# Tuning a minibinder against a bacterial DUF6881 protein

The target is a bacterial DUF6881 domain-containing protein.

Target sequence: MSRRTYIMVDHVHCHGDMPVRICSELDENRYELRKVEVFRDGSIGYAYDDIEAGPTGLGKLPVPPLEEIAQDPYEIFFPKEITQEEFEQIWKEIVEGAR

Starting binder: LPKKKYRLTVTFLDLQDGMRLVDEQIAVVEAANDEELAAAIREAVRELGYEPHPGPMLPIGDVAGFVASPKEDPSLLYRVHAKIREYEPGQ

Predicted structure:
Amino acid sequence: MSRRTYIMVDHVHCHGDMPVRICSELDENRYELRKVEVFRDGSIGYAYDDIEAGPTGLGKLPVPPLEEIAQDPYEIFFPKEITQEEFEQIWKEIVEGAR
Amino acid sequence: LPKKKYRLTVTFLDLQDGMRLVDEQIAVVEAANDEELAAAIREAVRELGYEPHPGPMLPIGDVAGFVASPKEDPSLLYRVHAKIREYEPGQ
């Protein structure tokens, strides 16, 4: 059974073209399977498989451990692990609701 | 493993000026695996005139992110985002 990890990363910045919140479903090797991004103006992007909505795409490289993200020397991130149920609710509301 | 070709859209944002967009460039790199790809991305950024800072490549936001400075002014700090797409034949 493949184990999946679900994360939420808040990124503190004032730039309209970068997401302020990133929610991701990761496979057992920490590659992104599904992603939702929320931007400062409330707009959203999402990606899964070969589907991209807005500026959002799946990363080619694995997501590092959350403690490395939290300890970035240049920027402020608030990463946390979330449950599968929390991620599925976000996905349903944002991706399925936005269609 | 055979090398794959990737198209990079490389975006530079001024960390010291509210992530203001400073530059955007297209590059093409080749890599046989993800470790080689990460190294090739850093080298492509060097070829564009920027020196990457040491540290992990953090795939936050779109794809891959790290900090770099223009070679002519190391006091400037830019967040570099490399959006990675596999290069399709005929493009």

All structures and outcomes here are computed rather than measured, so real binding may differ.

## Round 1: Asp62Glu

The starting binder is the first reference. Its loop residue Asp62, which only grazes target Lys35 and the target loop from Pro55 to Gly59, becomes glutamate. Predicted affinity is essentially unchanged, and the reference stays.

The longer acid finds no stable partner, and binder Met57 loses contact with target Leu61. Extra reach seems to offer little here.

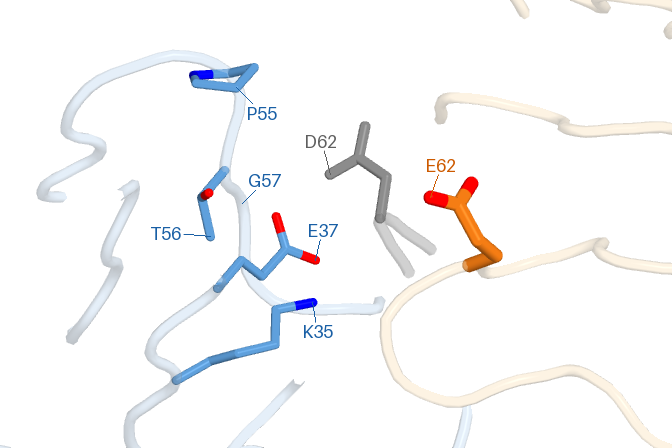
Asp62Glu, with the old side chain in gray, the new one in orange, and target Lys35, Glu37 and Pro55 to Gly57 in blue. The close-ups each come from a single predicted structure, whose polar contacts are dashed; the text counts only contacts that most of the models share.

## Round 2: Leu37Arg/Arg79Leu

Leu37, in the binder's first helix, rests against target Lys60, while Arg79, in its sixth strand, forms a salt bridge with target Glu75. Swapping their residue types brings a large predicted loss, and both mutations are dropped.

The binder can no longer be placed reliably on the target. Arg37 may repel target Lys60, and Leu79 cannot form a salt bridge, so either mutation or both could be responsible.

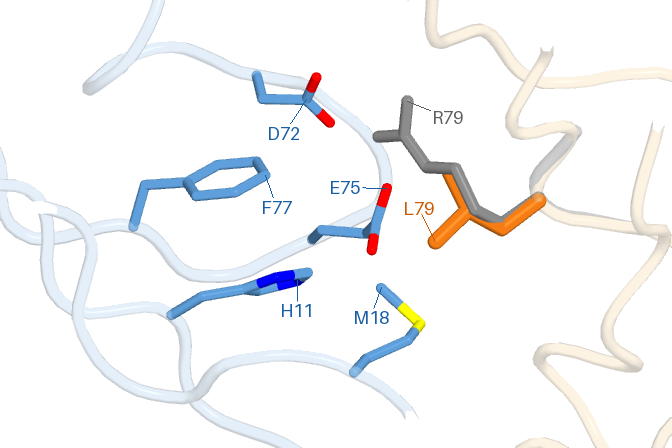
Arg79Leu, with the variant laid onto the reference's pose, near target His11, Met18, Asp72, Glu75 and Phe77.

## Round 3: Val10Ile

Val10, in the binder's first strand, has no lasting contact with the target. With isoleucine in its place, the modelled interface holds level, so valine remains.

Ile10 does not engage the target either, which probably explains why the extra carbon matters so little.

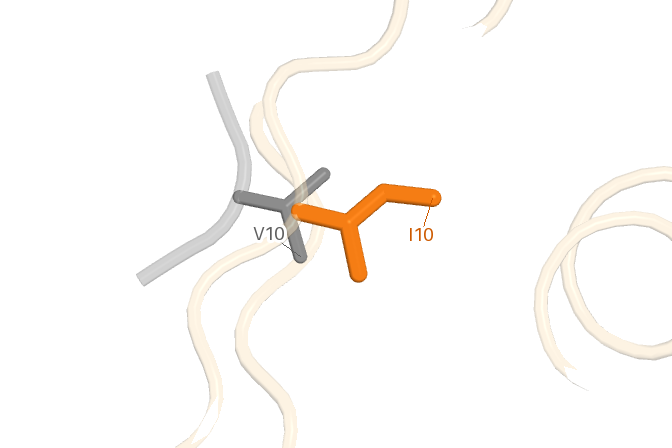
Val10Ile, with no target residue close enough to be drawn.

## Round 4: Met19Asp

The binder's loop residue Met19 lies against target His15 and Met18, and its backbone hydrogen-bonds to that histidine. Changing it to aspartate leaves predicted affinity about the same, and the mutation is not kept.

Asp19 still touches and hydrogen-bonds to target His15 but gives up Met18. Binder Pro59 picks up target Glu32, while binder Leu15 leaves target Glu75. These trades may roughly cancel.

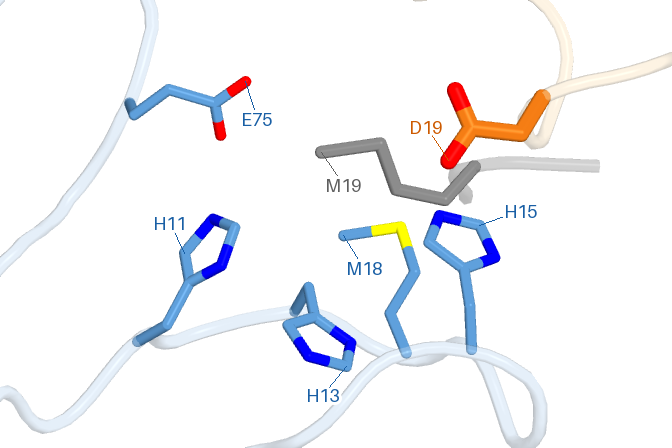
Met19Asp beside target His11, His13, His15, Met18 and Glu75.

## Round 5: Gln16Asn/Met19Asp

The same replacement of Met19, next to target His15 and Met18, now comes with a shortening of binder Gln16, a loop residue without a regular target partner. There is no appreciable predicted gain or loss, and the reference stands.

Asp19 behaves as before, and Asn16 stays unengaged. Beyond the previous round's shifts, target Leu61 gains binder Leu37 and loses binder Met57. The shorter amide appears to add nothing.

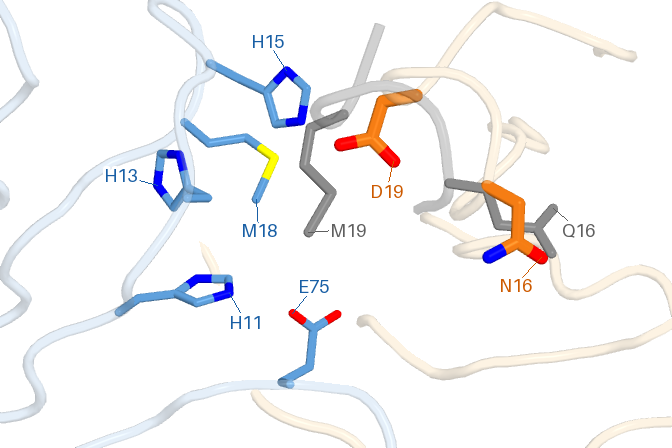
Gln16Asn/Met19Asp, shown with target His11, His13, His15, Met18 and Glu75.

## Round 6: Asp62Pro

Binder Asp62, in loose contact with target Lys35 and the loop around Gly57, now becomes proline. The modelled interface fares about equally well, so aspartate is retained.

Pro62 settles against target Gly57. Since both a longer acid and an uncharged ring are tolerated, charge at this position seems unimportant in this reference.

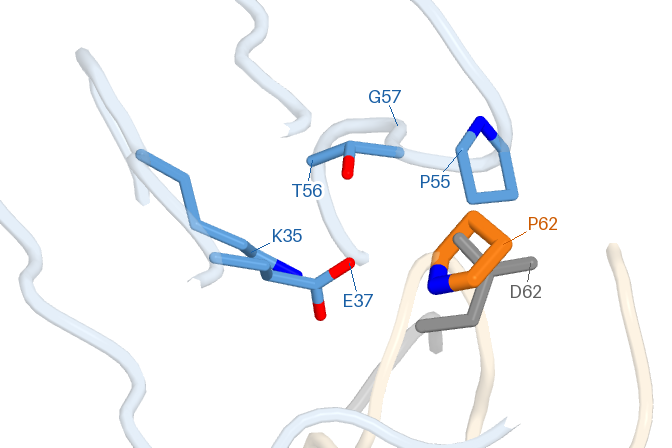
Asp62Pro near target Lys35, Glu37, Pro55, Thr56 and Gly57.

## Round 7: Glu36Asp

Glu36 sits in the binder's first helix and makes no persistent target contact. When it is shortened to aspartate, predicted affinity hardly moves, and the reference is unchanged.

Asp36 also lacks a target partner. With the charge preserved, the target probably sees much the same surface.

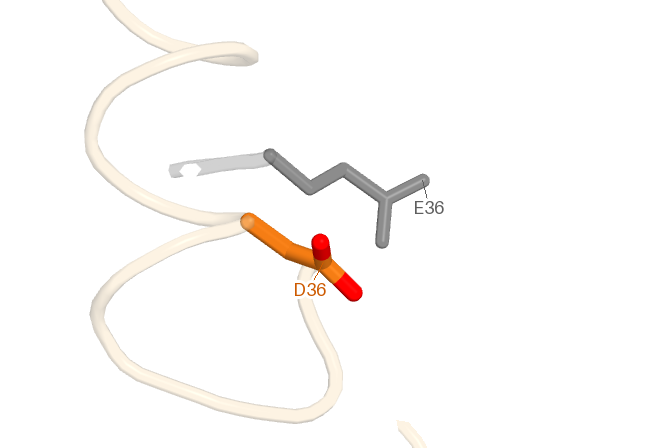
Glu36Asp, with no target residue near enough to show.

## Round 8: His53Glu

His53, in a binder loop, hydrogen-bonds to target Tyr74. With glutamate there, predicted affinity increases sharply, and this variant becomes the reference.

Glu53 itself only brushes the tyrosine, but contacts shift elsewhere. Binder Leu15 moves from target Glu75 to Tyr74, and binder Leu37 and Pro59 both meet target Leu61. Binder Met19 stops leaning on target His15, and binder Asp34 loses its salt bridge to target Lys60. The gain may come from a reseating that favors nonpolar packing, though the contacts of Glu53 alone do not explain it.

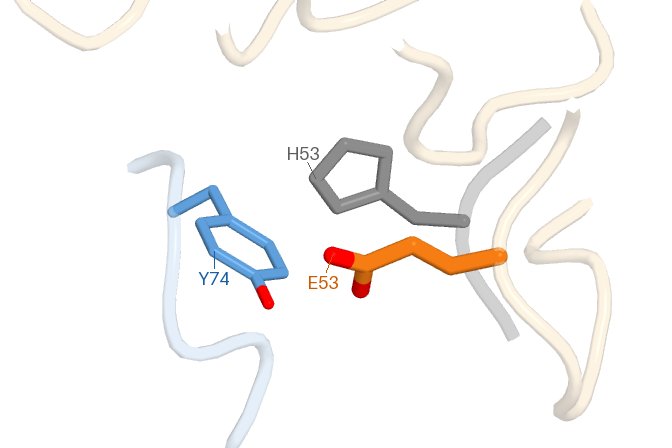
His53Glu beside target Tyr74.

## Round 9: Glu86Asp

Glu86, in the binder's sixth strand, makes only glancing contact with target Lys60. Shortening it to aspartate gives a predicted gain, and the mutation joins the reference.

Asp86 forms a salt bridge with that lysine, while binder Lys83 loses a hydrogen bond to the backbone of target Pro55. The shorter side chain likely holds its charge in a better position for pairing.

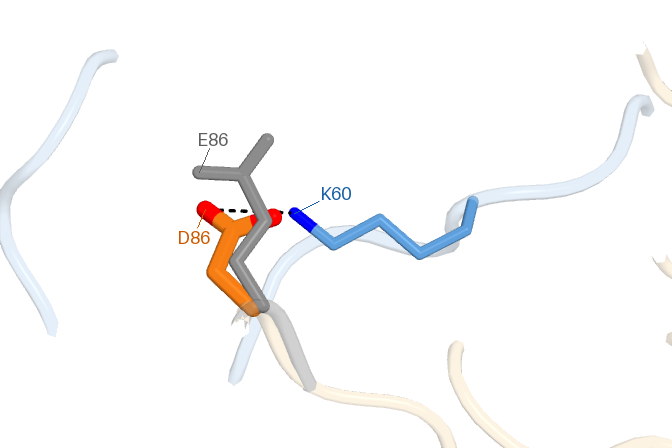
Glu86Asp next to target Lys60.

## Round 10: Ile60Leu

Ile60, in the binder's fourth strand, nestles against target Ile69 and Phe77. Its isomer leucine leaves predicted affinity roughly level and is not adopted.

Leu60 keeps target Phe77 and exchanges Ile69 for Val9 and Ile22. This hydrophobic patch apparently accepts more than one shape of branched side chain.

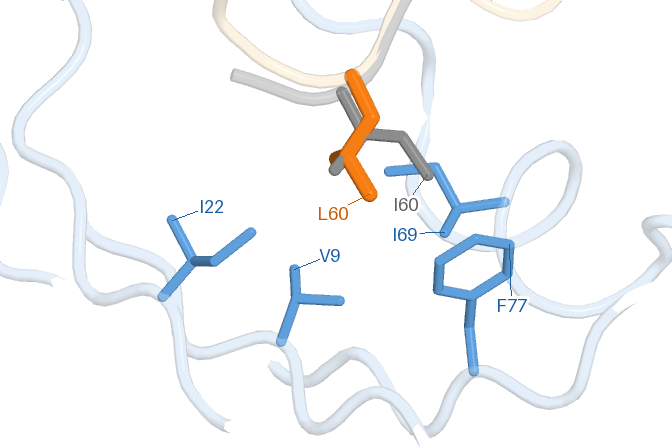
Ile60Leu among target Val9, Ile22, Ile69 and Phe77.

## Round 11: Ile84Trp

Ile84, in the binder's sixth strand, lies against target Lys60 and Leu61. On its replacement by tryptophan, the modelled interface deteriorates badly, so isoleucine stays.

Trp84 keeps both neighbors and adds target Gly59. Binder Leu37 shifts from target Leu61 to Lys60, binder Asp62 hydrogen-bonds to the backbone of target Gly57, and binder Glu24 comes close to the similarly charged target Asp17. The bulky ring may push the binder into a poorer fit despite the added contacts.

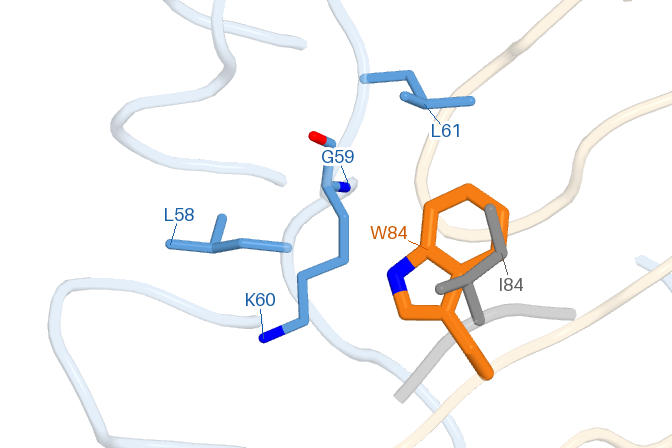
Ile84Trp alongside target Leu58, Gly59, Lys60 and Leu61.

## Round 12: Ile60Ala

Binder Ile60, in contact with target Ile69 and Phe77, is now trimmed to alanine. Predicted affinity decreases, and the variant is set aside.

Ala60 has no consistent hold on the target. Unlike isoleucine or leucine, it is probably too short to reach the hydrophobic patch and shield it from water.

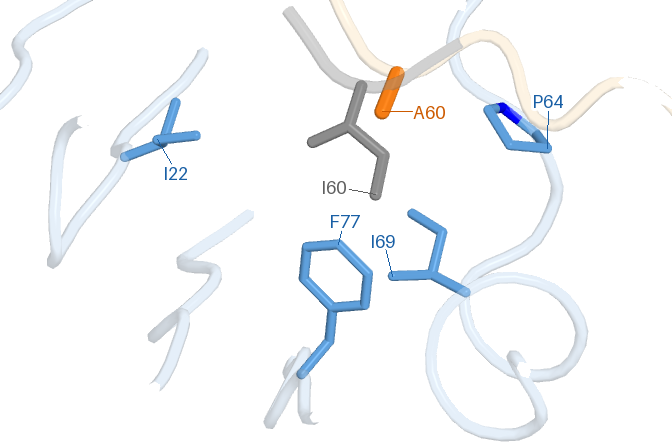
Ile60Ala with target Ile22, Pro64, Ile69 and Phe77.

## Round 13: Met19Gly/Arg85Lys

Binder Met19 now touches target Glu75 and retains its backbone hydrogen bond to target His15. Arg85, in the binder's sixth strand, forms a salt bridge with target Glu52 and hydrogen-bonds to the backbone of target Pro55. Changing them to glycine and lysine produces a large predicted loss, and neither is kept.

Gly19 scarcely reaches His15, and Lys85 preserves the salt bridge but not the hydrogen bond. Target Tyr74 gains a hydrogen bond with binder Glu53 and loses its packing with binder Arg79. Glycine may loosen the loop, and lysine lacks arginine's broad hydrogen-bonding head, but the two effects cannot be separated.

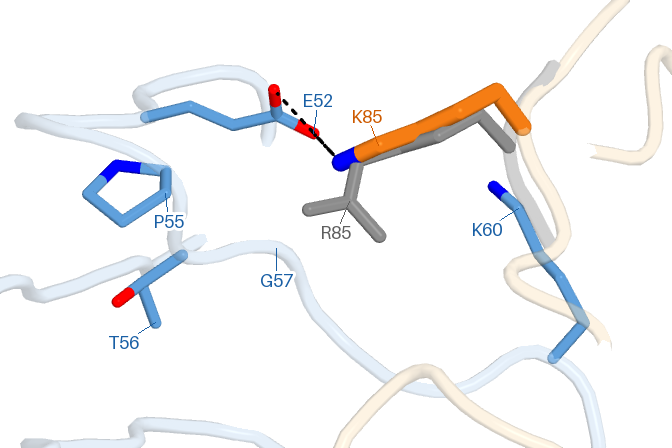
Arg85Lys near target Glu52, Pro55, Thr56, Gly57 and Lys60.

## Round 14: Leu15Arg

The binder's loop residue Leu15 rests on target Tyr74. With arginine there, the modelled interface deteriorates, and the reference keeps leucine.

Arg15 still lies against the tyrosine and adds a hydrogen bond to its backbone, so the contacts do not explain the loss. One possibility is that partly burying a charge costs more than the new bond returns.

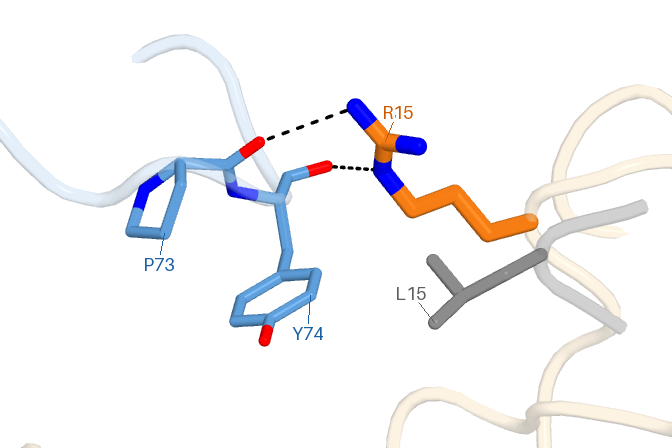
Leu15Arg beside target Pro73 and Tyr74.

## Round 15: Thr11Lys/Met57Leu

Thr11, in the binder's first strand, has no settled target contact, and the binder's loop residue Met57 only skims target Leu61. They become lysine and leucine, respectively. Predicted affinity increases, and both mutations carry forward.

Lys11 reaches target Asp17 to form a salt bridge, while Leu57 remains marginal to the interface. The new charge pair is the likelier cause, although neither mutation is tested alone.

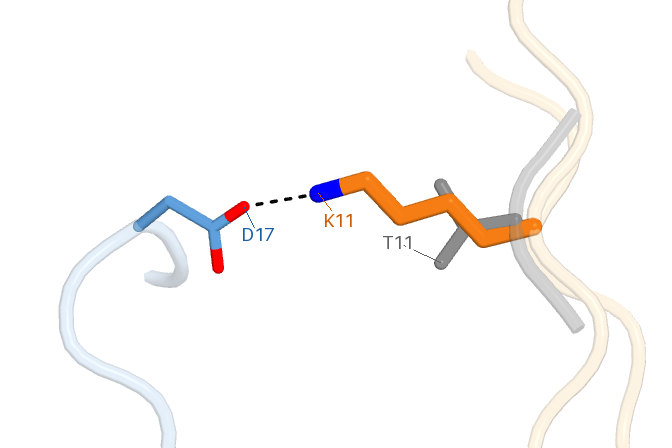
Thr11Lys with target Asp17.

## Round 16: Ile60Val/Glu88Arg

Binder Ile60, against target Ile69 and Phe77, becomes valine, while binder Glu88, a loop residue with no firm target partner, becomes arginine. The modelled interface improves, making this the new reference.

Val60 keeps both hydrophobic neighbors, so it seems large enough where alanine is not. Arg88 finds no stable partner. A subtly better fit or a longer-range charge effect could contribute, but the contacts single out neither mutation.

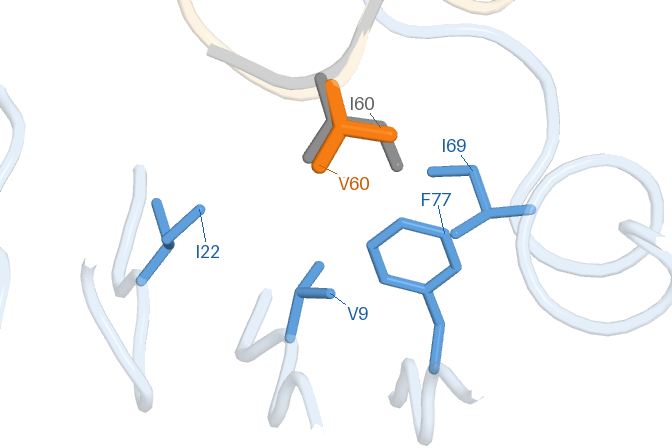
Ile60Val among target Val9, Ile22, Ile69 and Phe77.

## Round 17: Val67His

Val67, in the binder's fifth strand, sits against target Tyr74. Histidine at this position leads to a predicted loss, so the reference holds.

His67 still touches the tyrosine, but binder Arg79 no longer does, and binder Met19 shifts its packing from target Glu75 to His15. The larger, more polar ring may disturb the side chains gathered around target Tyr74.

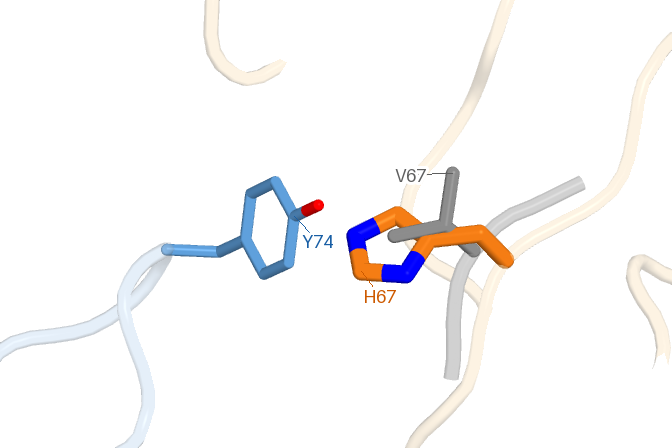
Val67His next to target Tyr74.

## The best design and what the target wants

The best design overall is the reference from round 16, which carries Thr11Lys/His53Glu/Met57Leu/Ile60Val/Glu86Asp/Glu88Arg. It shows a large predicted gain over the start, and its interface is modelled with confidence.

Final binder: LPKKKYRLTVKFLDLQDGMRLVDEQIAVVEAANDEELAAAIREAVRELGYEPEPGPLLPVGDVAGFVASPKEDPSLLYRVHAKIRDYRPGQ

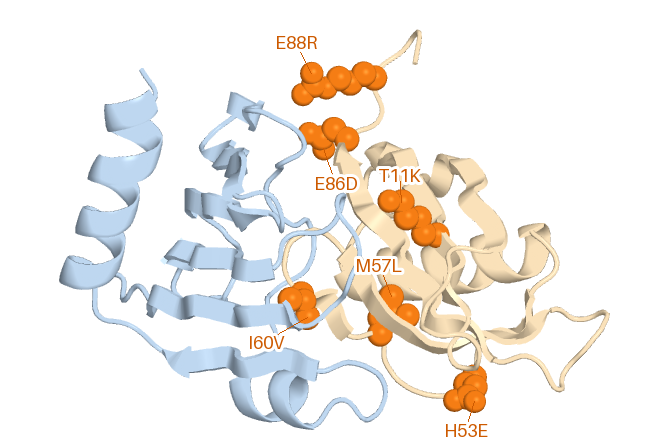
The final complex, with the target in pale blue, the binder in pale orange and the side chains that differ from the start as orange spheres.

The predictions favor moderately sized nonpolar side chains at three patches. Target Ile69 and Phe77 take binder Val60, with isoleucine or leucine also tolerated, and binder Leu58 adds contact with Ile69. Target Leu61 is covered by binder Leu37, Pro59 and Ile84. Target Tyr74 is met by binder Leu15 and Val67, and at nearby binder position 53 glutamate is strongly preferred to histidine.

Around these patches, the favored design matches the target's charges. Binder Lys11 pairs with target Asp17, binder Arg79 with target Asp72 and Glu75, binder Arg85 with target Glu52, and binder Asp86 with target Lys60. Binder Asp62 also pairs with target Lys35, though that position is permissive in the starting design. Hydrogen bonds link binder Asp34 to target Tyr31 and the backbone of binder Met19 to target His15.

On the binder, the predictions argue against shrinking position 60 to alanine, crowding position 84 with tryptophan, or placing arginine at 15 or histidine at 67. Leu37Arg/Arg79Leu and Met19Gly/Arg85Lys are strongly disfavored as pairs. Overall, they favor snug nonpolar packing and well-placed charge pairs over simply adding contacts.